User: The target is the bacterial toxin ParE1/3/4: MQVKWLKKALQNLDAEAEYIAEKDPAAARTVVQRIVNSISLLPETPTLGRPGRIPGTRELIVVDTRYIVPYRVRPRLRRIEILRIFHSSRRPPNRW
The starting minibinder is: MSEEREQRRRARRLLRELRRNADKLETDQVIRLFMMIFDILAGGGHYSTPSRRHERRRLIENVERQLRRLLREAD

Co-folded model of the target and the binder:
């Protein structure tokens, strides 16, 4: 099963990483690594995240961070779509 | 202007270019390049010596070549 990052998810990662790196580049690297590592578990365990707030989606909680990764499983396409990456203190959008 | 600030600016520019063109590349390629750029950005104090600044410059140039090559192949 393949992982596809949507453009918005990459934009989210870039923006969050850049914000942290302005003050603490090592912390930013740790956060990015944890996000990427957590997402890499999804191909073997697509149900790892909890059911998402938006129907048809799931949400992966990235351990030891405050980041949440909404994603969608496309079984016919053998694909997992990474929809967003956001900090848990932010209000999620109404749709992905 | 310090070499560290210039190299950091260059790495950030590559990150923006990667993001802008990500839909032309395979996801694994995008993530690999993203992690390489971010290792450069996060390693600031690690690269404070002259020899390590040379190493950082080489890494930036390598990422730039790989990104350029992949974008050419995607066209």
């Amino acid at each position: 099963m393949q992982v596809k990052w949507l453009k918005k998810a990459l934009q989210n990662l870039d923006a969050e990483a850049e914000y942290i790196a302005e003050k603490d580049p090592a912390a930013a690297r740790t956060v990015v690594q944890r996000i990427v590592n957590s997402i890499s578990l999804l191909p073997e365990t697509p149900t790892l995240g909890r059911p998402g707030r938006i129907p048809g989606t799931r949400e992966l909680i990235v351990v030891d961070t405050r980041y949440i990764v909404p994603y969608r499983v496309r079984p016919r396409l053998r694909r997992i779509e990474i929809l967003r990456i956001f900090h848990s203190s932010r209000r999620p959008p109404n749709r992905w | 202007m310090s070499e560290e600030r210039e190299q950091r600016r260059r790495a950030r520019r590559l990150l923006r270019e990667l993001r802008r063109n990500a839909d032309k590349l395979e996801t694994d390629q995008v993530i690999r390049l993203f992690m390489m750029i971010f290792d450069i950005l996060a390693g600031g104090g690690h690269y404070s010596t002259p020899s390590r600044r040379h190493e950082r410059r080489r890494l930036i140039e390598n990422v730039e070549r790989q990104l350029r090559r992949l974008l050419r192949e995607a066209d």

Reply: Every structure and binding outcome discussed here is a computational prediction, not a measurement.

User: The starting design has no reliable pose, so the contacts of Ala22, in its first helix, are unknown. Does A22V leave binding unchanged?

Reply: No, predicted binding goes up, and this variant becomes the baseline. Val22 rests against the target's Lys7 and Leu10, where its extra methyl groups probably supply a hydrophobic foothold.

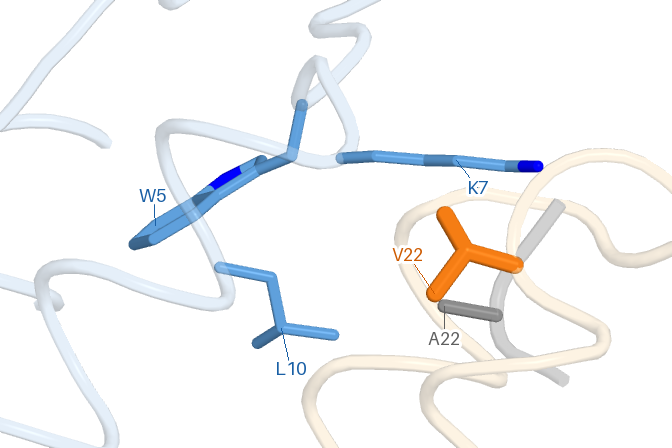
A22V beside target Trp5, Lys7 and Leu10, with the old side chain gray, the new one orange and target residues blue. In every panel, a dashed line is a polar contact in that particular model; some don't hold up in repeat predictions, and the text doesn't count them.

User: Besides Val22's contacts, the binder has a salt bridge from Asp39, in its second helix, to target Arg29. Is it true that V22A+D39N would leave binding unaffected?

Reply: No, predicted binding would drop, and the pose becomes uncertain. The variant gives up both the foothold and a charge pairing, and either loss could matter.

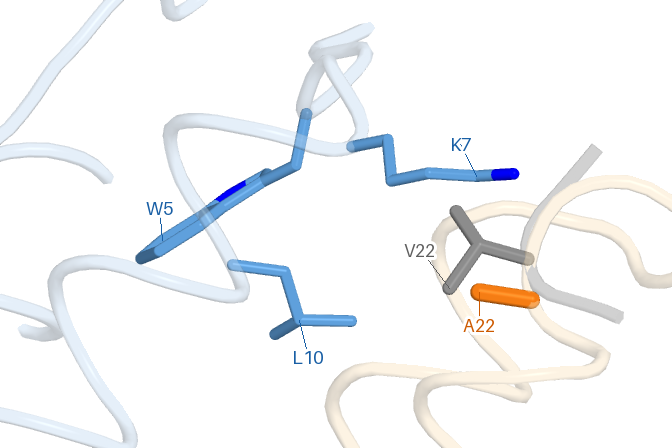
V22A near target Trp5, Lys7 and Leu10.

User: In the second helix, Thr27 hydrogen-bonds to the target's Val3 backbone and touches Val3 and Trp5. Phe38 contacts Ala17, Ala28, Arg29 and Val32, and Asp39 pairs with Arg29. What's the verdict on T27I+F38Q+D39Y?

Reply: Very unfavourable, with much weaker predicted binding and no dependable pose. A side-chain hydroxyl, a hydrophobic contact and a salt bridge go together, so no single swap can be blamed.

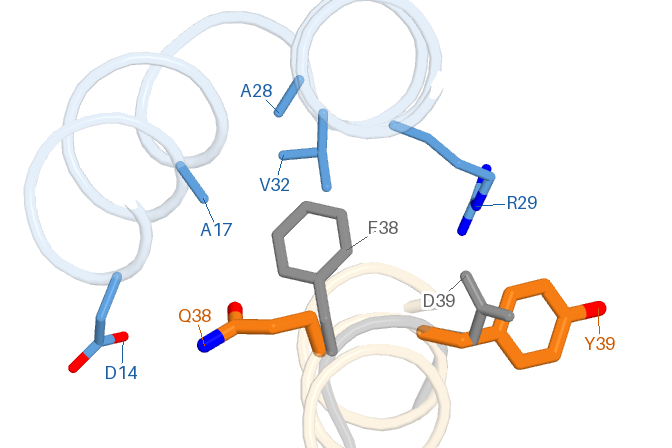
F38Q+D39Y laid onto the baseline's pose, near target Ala17, Ala28, Arg29 and Val32.

User: Met35, in the same helix, lies against target Val32. Is M35D an upgrade?

Reply: No, a large predicted downgrade, with no clear pose. Pressing a charged carboxylate against a valine probably costs it water without offering a partner in return.

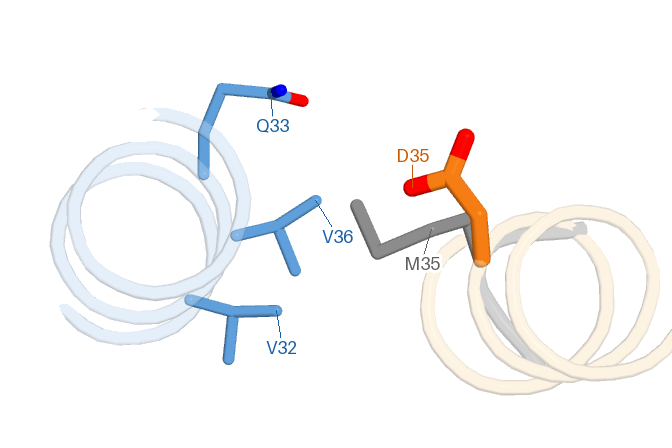
M35D laid onto the baseline's pose, near target Val32, Gln33 and Val36.

User: Asp23, late in the first helix, only grazes target Lys7. Suppose someone swapped in D23V. Would that be an upgrade?

Reply: No, a predicted downgrade, and the pose is again uncertain. So faint a contact hardly explains it, though aspartate may suit the nearby positive charge or the turn out of the helix.

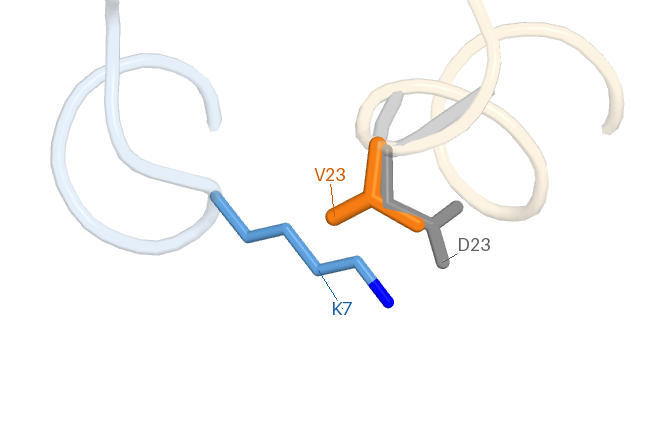
D23V laid onto the baseline's pose, near target Lys7.

User: Arg19, in the first helix, forms a salt bridge with target Asp14. Does R19V retain, exceed or fall short of the baseline's binding?

Reply: It is predicted to exceed it by far, and becomes the baseline. Val19 nestles against target Leu10 and Gln11. The binder's Arg12 now pairs with Asp14, and its Arg20 gains a backbone hydrogen bond to Lys7. A compact hydrophobic group seems to fit better here while another arginine takes over the bridge.

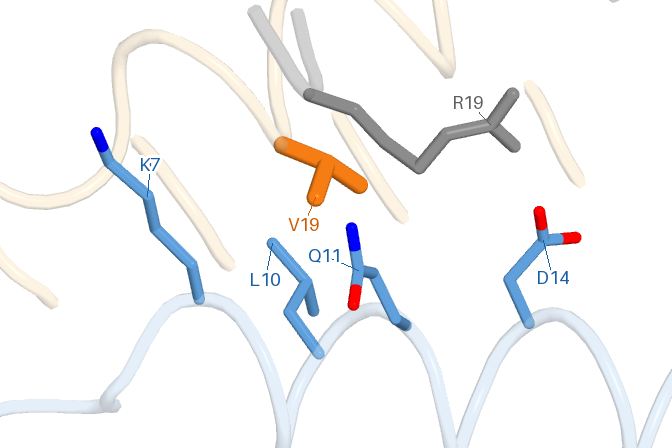
R19V among target Lys7, Leu10, Gln11 and Asp14.

User: Ala42, late in the second helix, just brushes target Pro25. Does A42V leave binding unchanged?

Reply: Yes, predicted binding is about the same, so the baseline stays. Val42 only skims target Ala21, Pro25 and Arg29, which suggests a position on the rim.

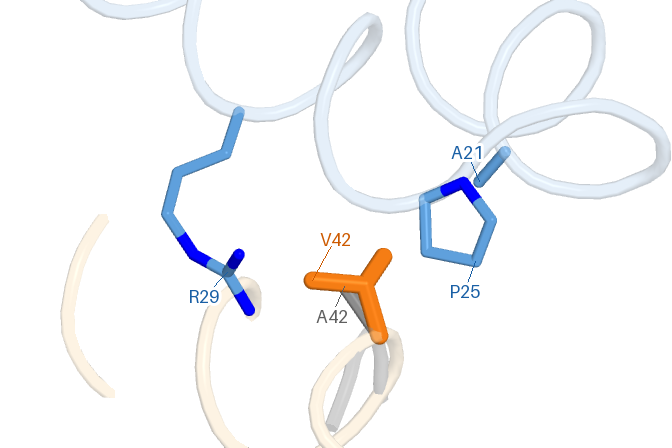
A42V near target Ala21, Pro25 and Arg29.

User: The binder's Arg8 has no lasting contact, Phe38 sits on target Ala17, Ala28 and Arg29, and Ala42 brushes Pro25. Is it true that R8M+F38G+A42E would leave binding unaffected?

Reply: No, predicted binding would drop sharply, with no reliable pose. Glycine at 38 is the likeliest cause, since it strips away the ring and can loosen a helix, but the other swaps may contribute.

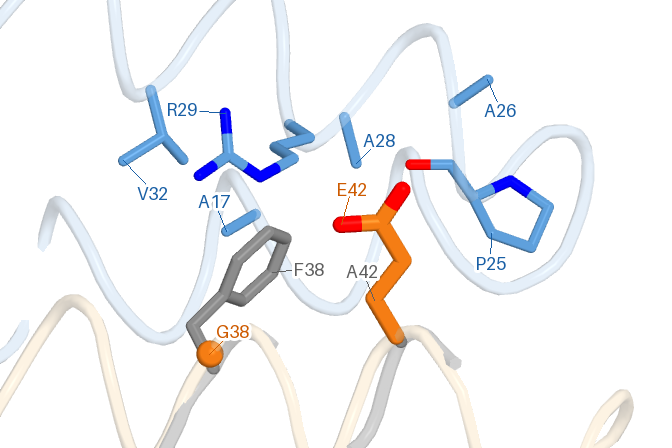
F38G+A42E laid onto the baseline's pose, near target Ala17, Pro25, Ala28 and Arg29.

User: The binder's Ala11 has no regular contact, Thr27 touches target Val3 and bonds to its backbone, and Phe38 sits as before. What's the verdict on A11V+T27G+F38M?

Reply: Favourable: predicted binding improves, and all three enter the baseline. Val11 stays clear of the target, Gly27 bonds backbone to backbone with Val3, and Met38 contacts Ala17, Ala28 and Val32. Elsewhere, binder Leu18 reaches Leu10, Val22 reaches Trp5, and Asp23 gains a backbone hydrogen bond to Lys4. Glycine may allow a closer approach to the target's strand while methionine keeps its patch covered, but their effects cannot be separated.

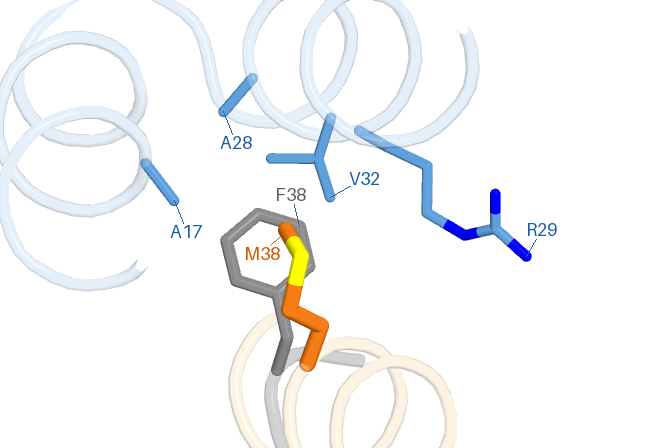
F38M among target Ala17, Ala28, Arg29 and Val32.

User: Leu15, in the first helix, leans on target Asp14, and Ile31, in the second, on Val36. Is L15R+I31Q an upgrade?

Reply: Yes, a predicted upgrade, and the new baseline. Arg15 still leans on Asp14 and forms salt bridges with it and Glu18. Gln31 touches target Val36 and Trp5 and hydrogen-bonds to Trp5 and Ser40. Binder Phe34 gains contact with Ala17, and Met38 and Ala42 with Arg29, while Leu18 leaves Leu10. Both swaps give polar target groups a partner, so either could explain the gain.

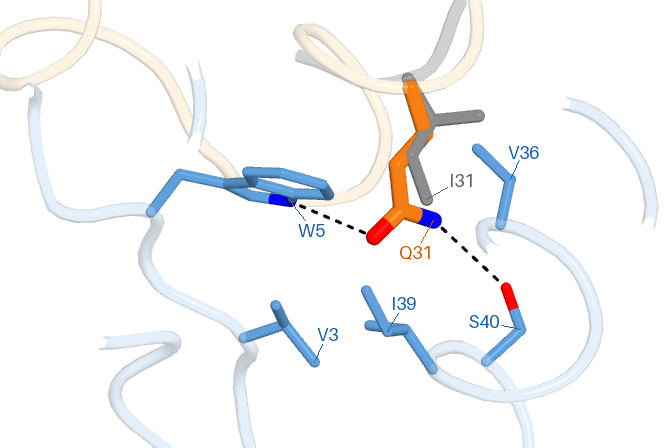
I31Q near target Trp5, Val36 and Ser40.

User: Val22 now touches target Trp5, Lys7 and Leu10, and Leu25, in the following loop, has a backbone hydrogen bond to Lys4. Suppose someone swapped in V22K+L25E. Would that be an upgrade?

Reply: No, a large predicted downgrade. Lys22 keeps Lys7 and Leu10 but loses Trp5, and Glu25 scarcely reaches Lys4. The binder's Asp23 and Gly27 also lose their backbone bonds, and Arg15 its packing on Asp14, although Arg12 gains a bridge to Glu18. The two charges together seem to pull the binder off the target's strand.

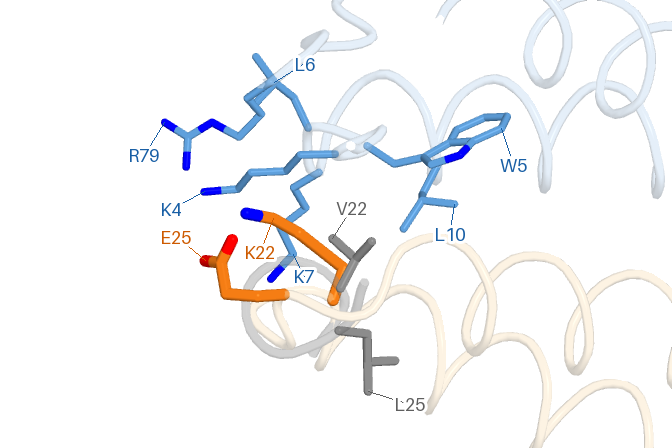
V22K+L25E near target Lys4, Trp5, Lys7 and Leu10.

User: Gly45, in a loop after the second helix, has no consistent target contact. Does G45D retain, exceed or fall short of the baseline's binding?

Reply: It is predicted to retain it, and is not kept. Asp45 finds no steady partner either, so its charge presumably faces solvent.

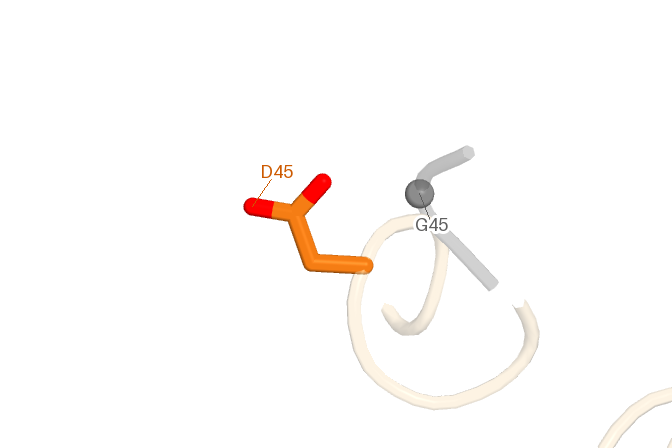
G45D, with no target residue close enough to draw.

User: Phe34, in the second helix, spans target Leu10, Leu13, Asp14, Ala17 and Val32, and Ala42 touches Arg29. Does F34T+A42K leave binding unchanged?

Reply: Yes, roughly unchanged in the prediction, and the baseline stands. Thr34 only grazes Leu10, Leu13 and Val32, while Lys42 contacts Ala26 and Arg29 and binder Leu18 regains Leu10. Those gains may compensate, but the contacts don't really explain why losing the ring costs so little.

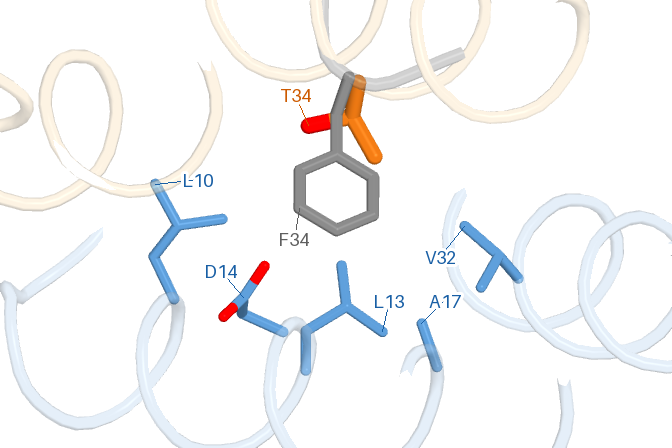
F34T among target Leu10, Leu13, Asp14, Ala17 and Val32.

User: Leu14, in the first helix, makes no lasting target contact. Is it true that L14A would leave binding unaffected?

Reply: Yes, predicted binding is essentially unaffected, and the swap is not kept. Ala14 also stays off the target. Neighbouring Arg15 loses its packing on target Asp14, at no evident cost.

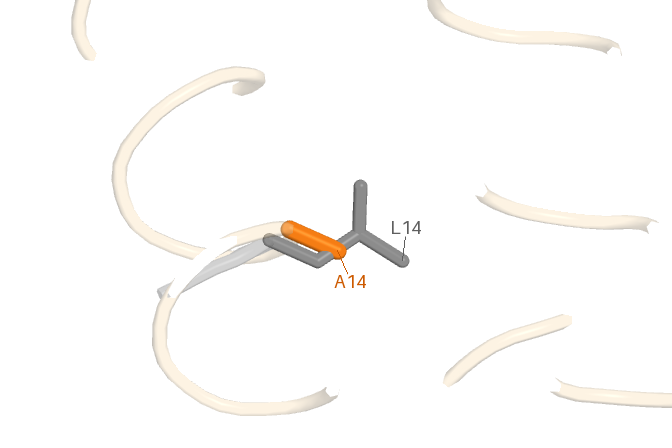
L14A, with no target residue close enough to draw.

User: Val30, in the second helix, fits against target Trp5 and Leu10, and Ala42 touches Arg29. What's the verdict on V30W+A42Q?

Reply: Very unfavourable, with far weaker predicted binding. Trp30 adds target Leu13 and Gln42 adds Ala26, while binder Arg15 and Val19 settle against Glu18 and Asp14, respectively. But Val22 loses Trp5, and Asp23 and Leu25 lose their backbone bonds to Lys4. The bulky tryptophan probably wedges the binder off the strand, though it is not tested alone.

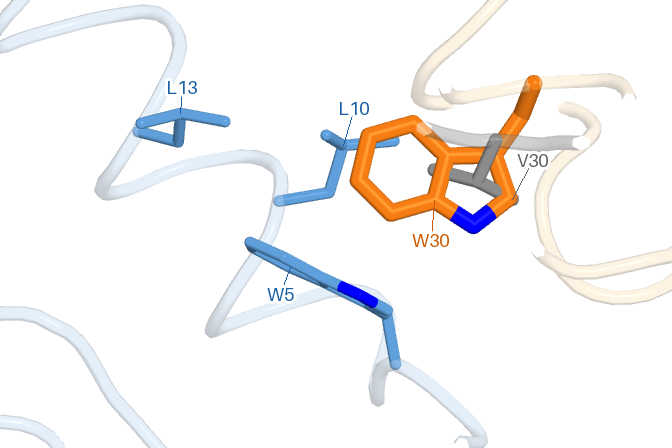
V30W beside target Trp5, Leu10 and Leu13.

User: Glu26, in the loop between the first two helices, skims target Gln2, Val3 and Lys4, and Ala42 touches Arg29. Is E26R+A42M an upgrade?

Reply: No, more of a sidegrade in the prediction, so neither swap is kept. Arg26 skims the same residues, and Met42 contacts Ala26 and Arg29. Binder Arg15 also packs against Glu18, and Leu18 against Leu10. Both swapped positions seem too peripheral to matter much.

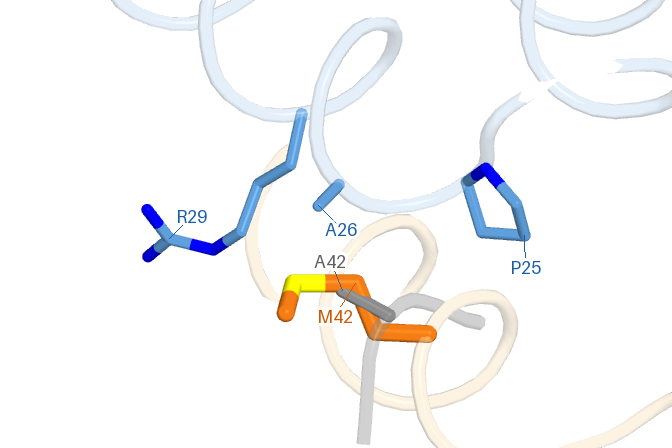
A42M near target Pro25, Ala26 and Arg29.

User: Which design is best overall, and what does this target want?

Reply: The best carries A11V+L15R+R19V+A22V+T27G+I31Q+F38M. It has a confidently modelled interface and far better predicted binding than the start.

Its sequence is: MSEEREQRRRVRRLRRELVRNVDKLEGDQVQRLFMMIMDILAGGGHYSTPSRRHERRRLIENVERQLRRLLREAD

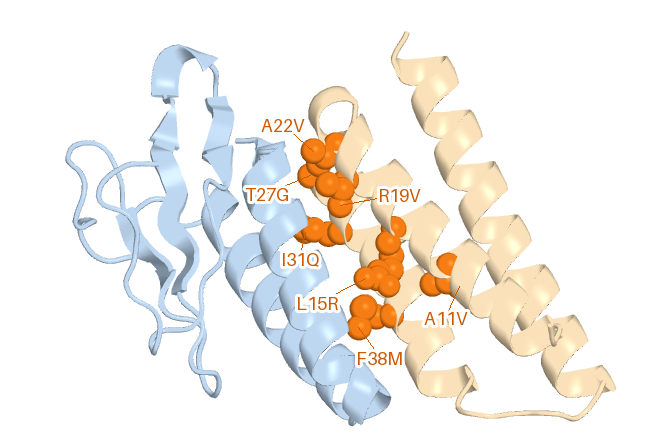
The whole final complex, with the target pale blue, the binder pale orange and side chains that differ from the start as orange spheres.

The predictions favour compact hydrophobic side chains at binder positions 19, 22 and 30, around target Leu10 and Trp5. Valine at 19 and at 22 has the clearest support, each improving the design on its own. Nonpolar residues at 35 and 38 cover the patch around target Val32, while Phe34 looks replaceable despite its broad contact.

They also favour backbone bonds from binder Asp23, Leu25 and Gly27 to the target's Val3 and Lys4. The best design matches the surrounding polar groups too: Arg15 with target Asp14 and Glu18, Gln31 with Trp5 and Ser40, and Asp39 with Arg29, although none of these three is tested alone. Binder positions 14, 26, 42 and 45 appear to offer little.

The predictions argue against aspartate at 35 and valine at 23. From combined swaps, and so less certainly, they also argue against charges at 22 and 25, a bulky ring at 30, glycine or glutamine at 38, and losing the acid at 39.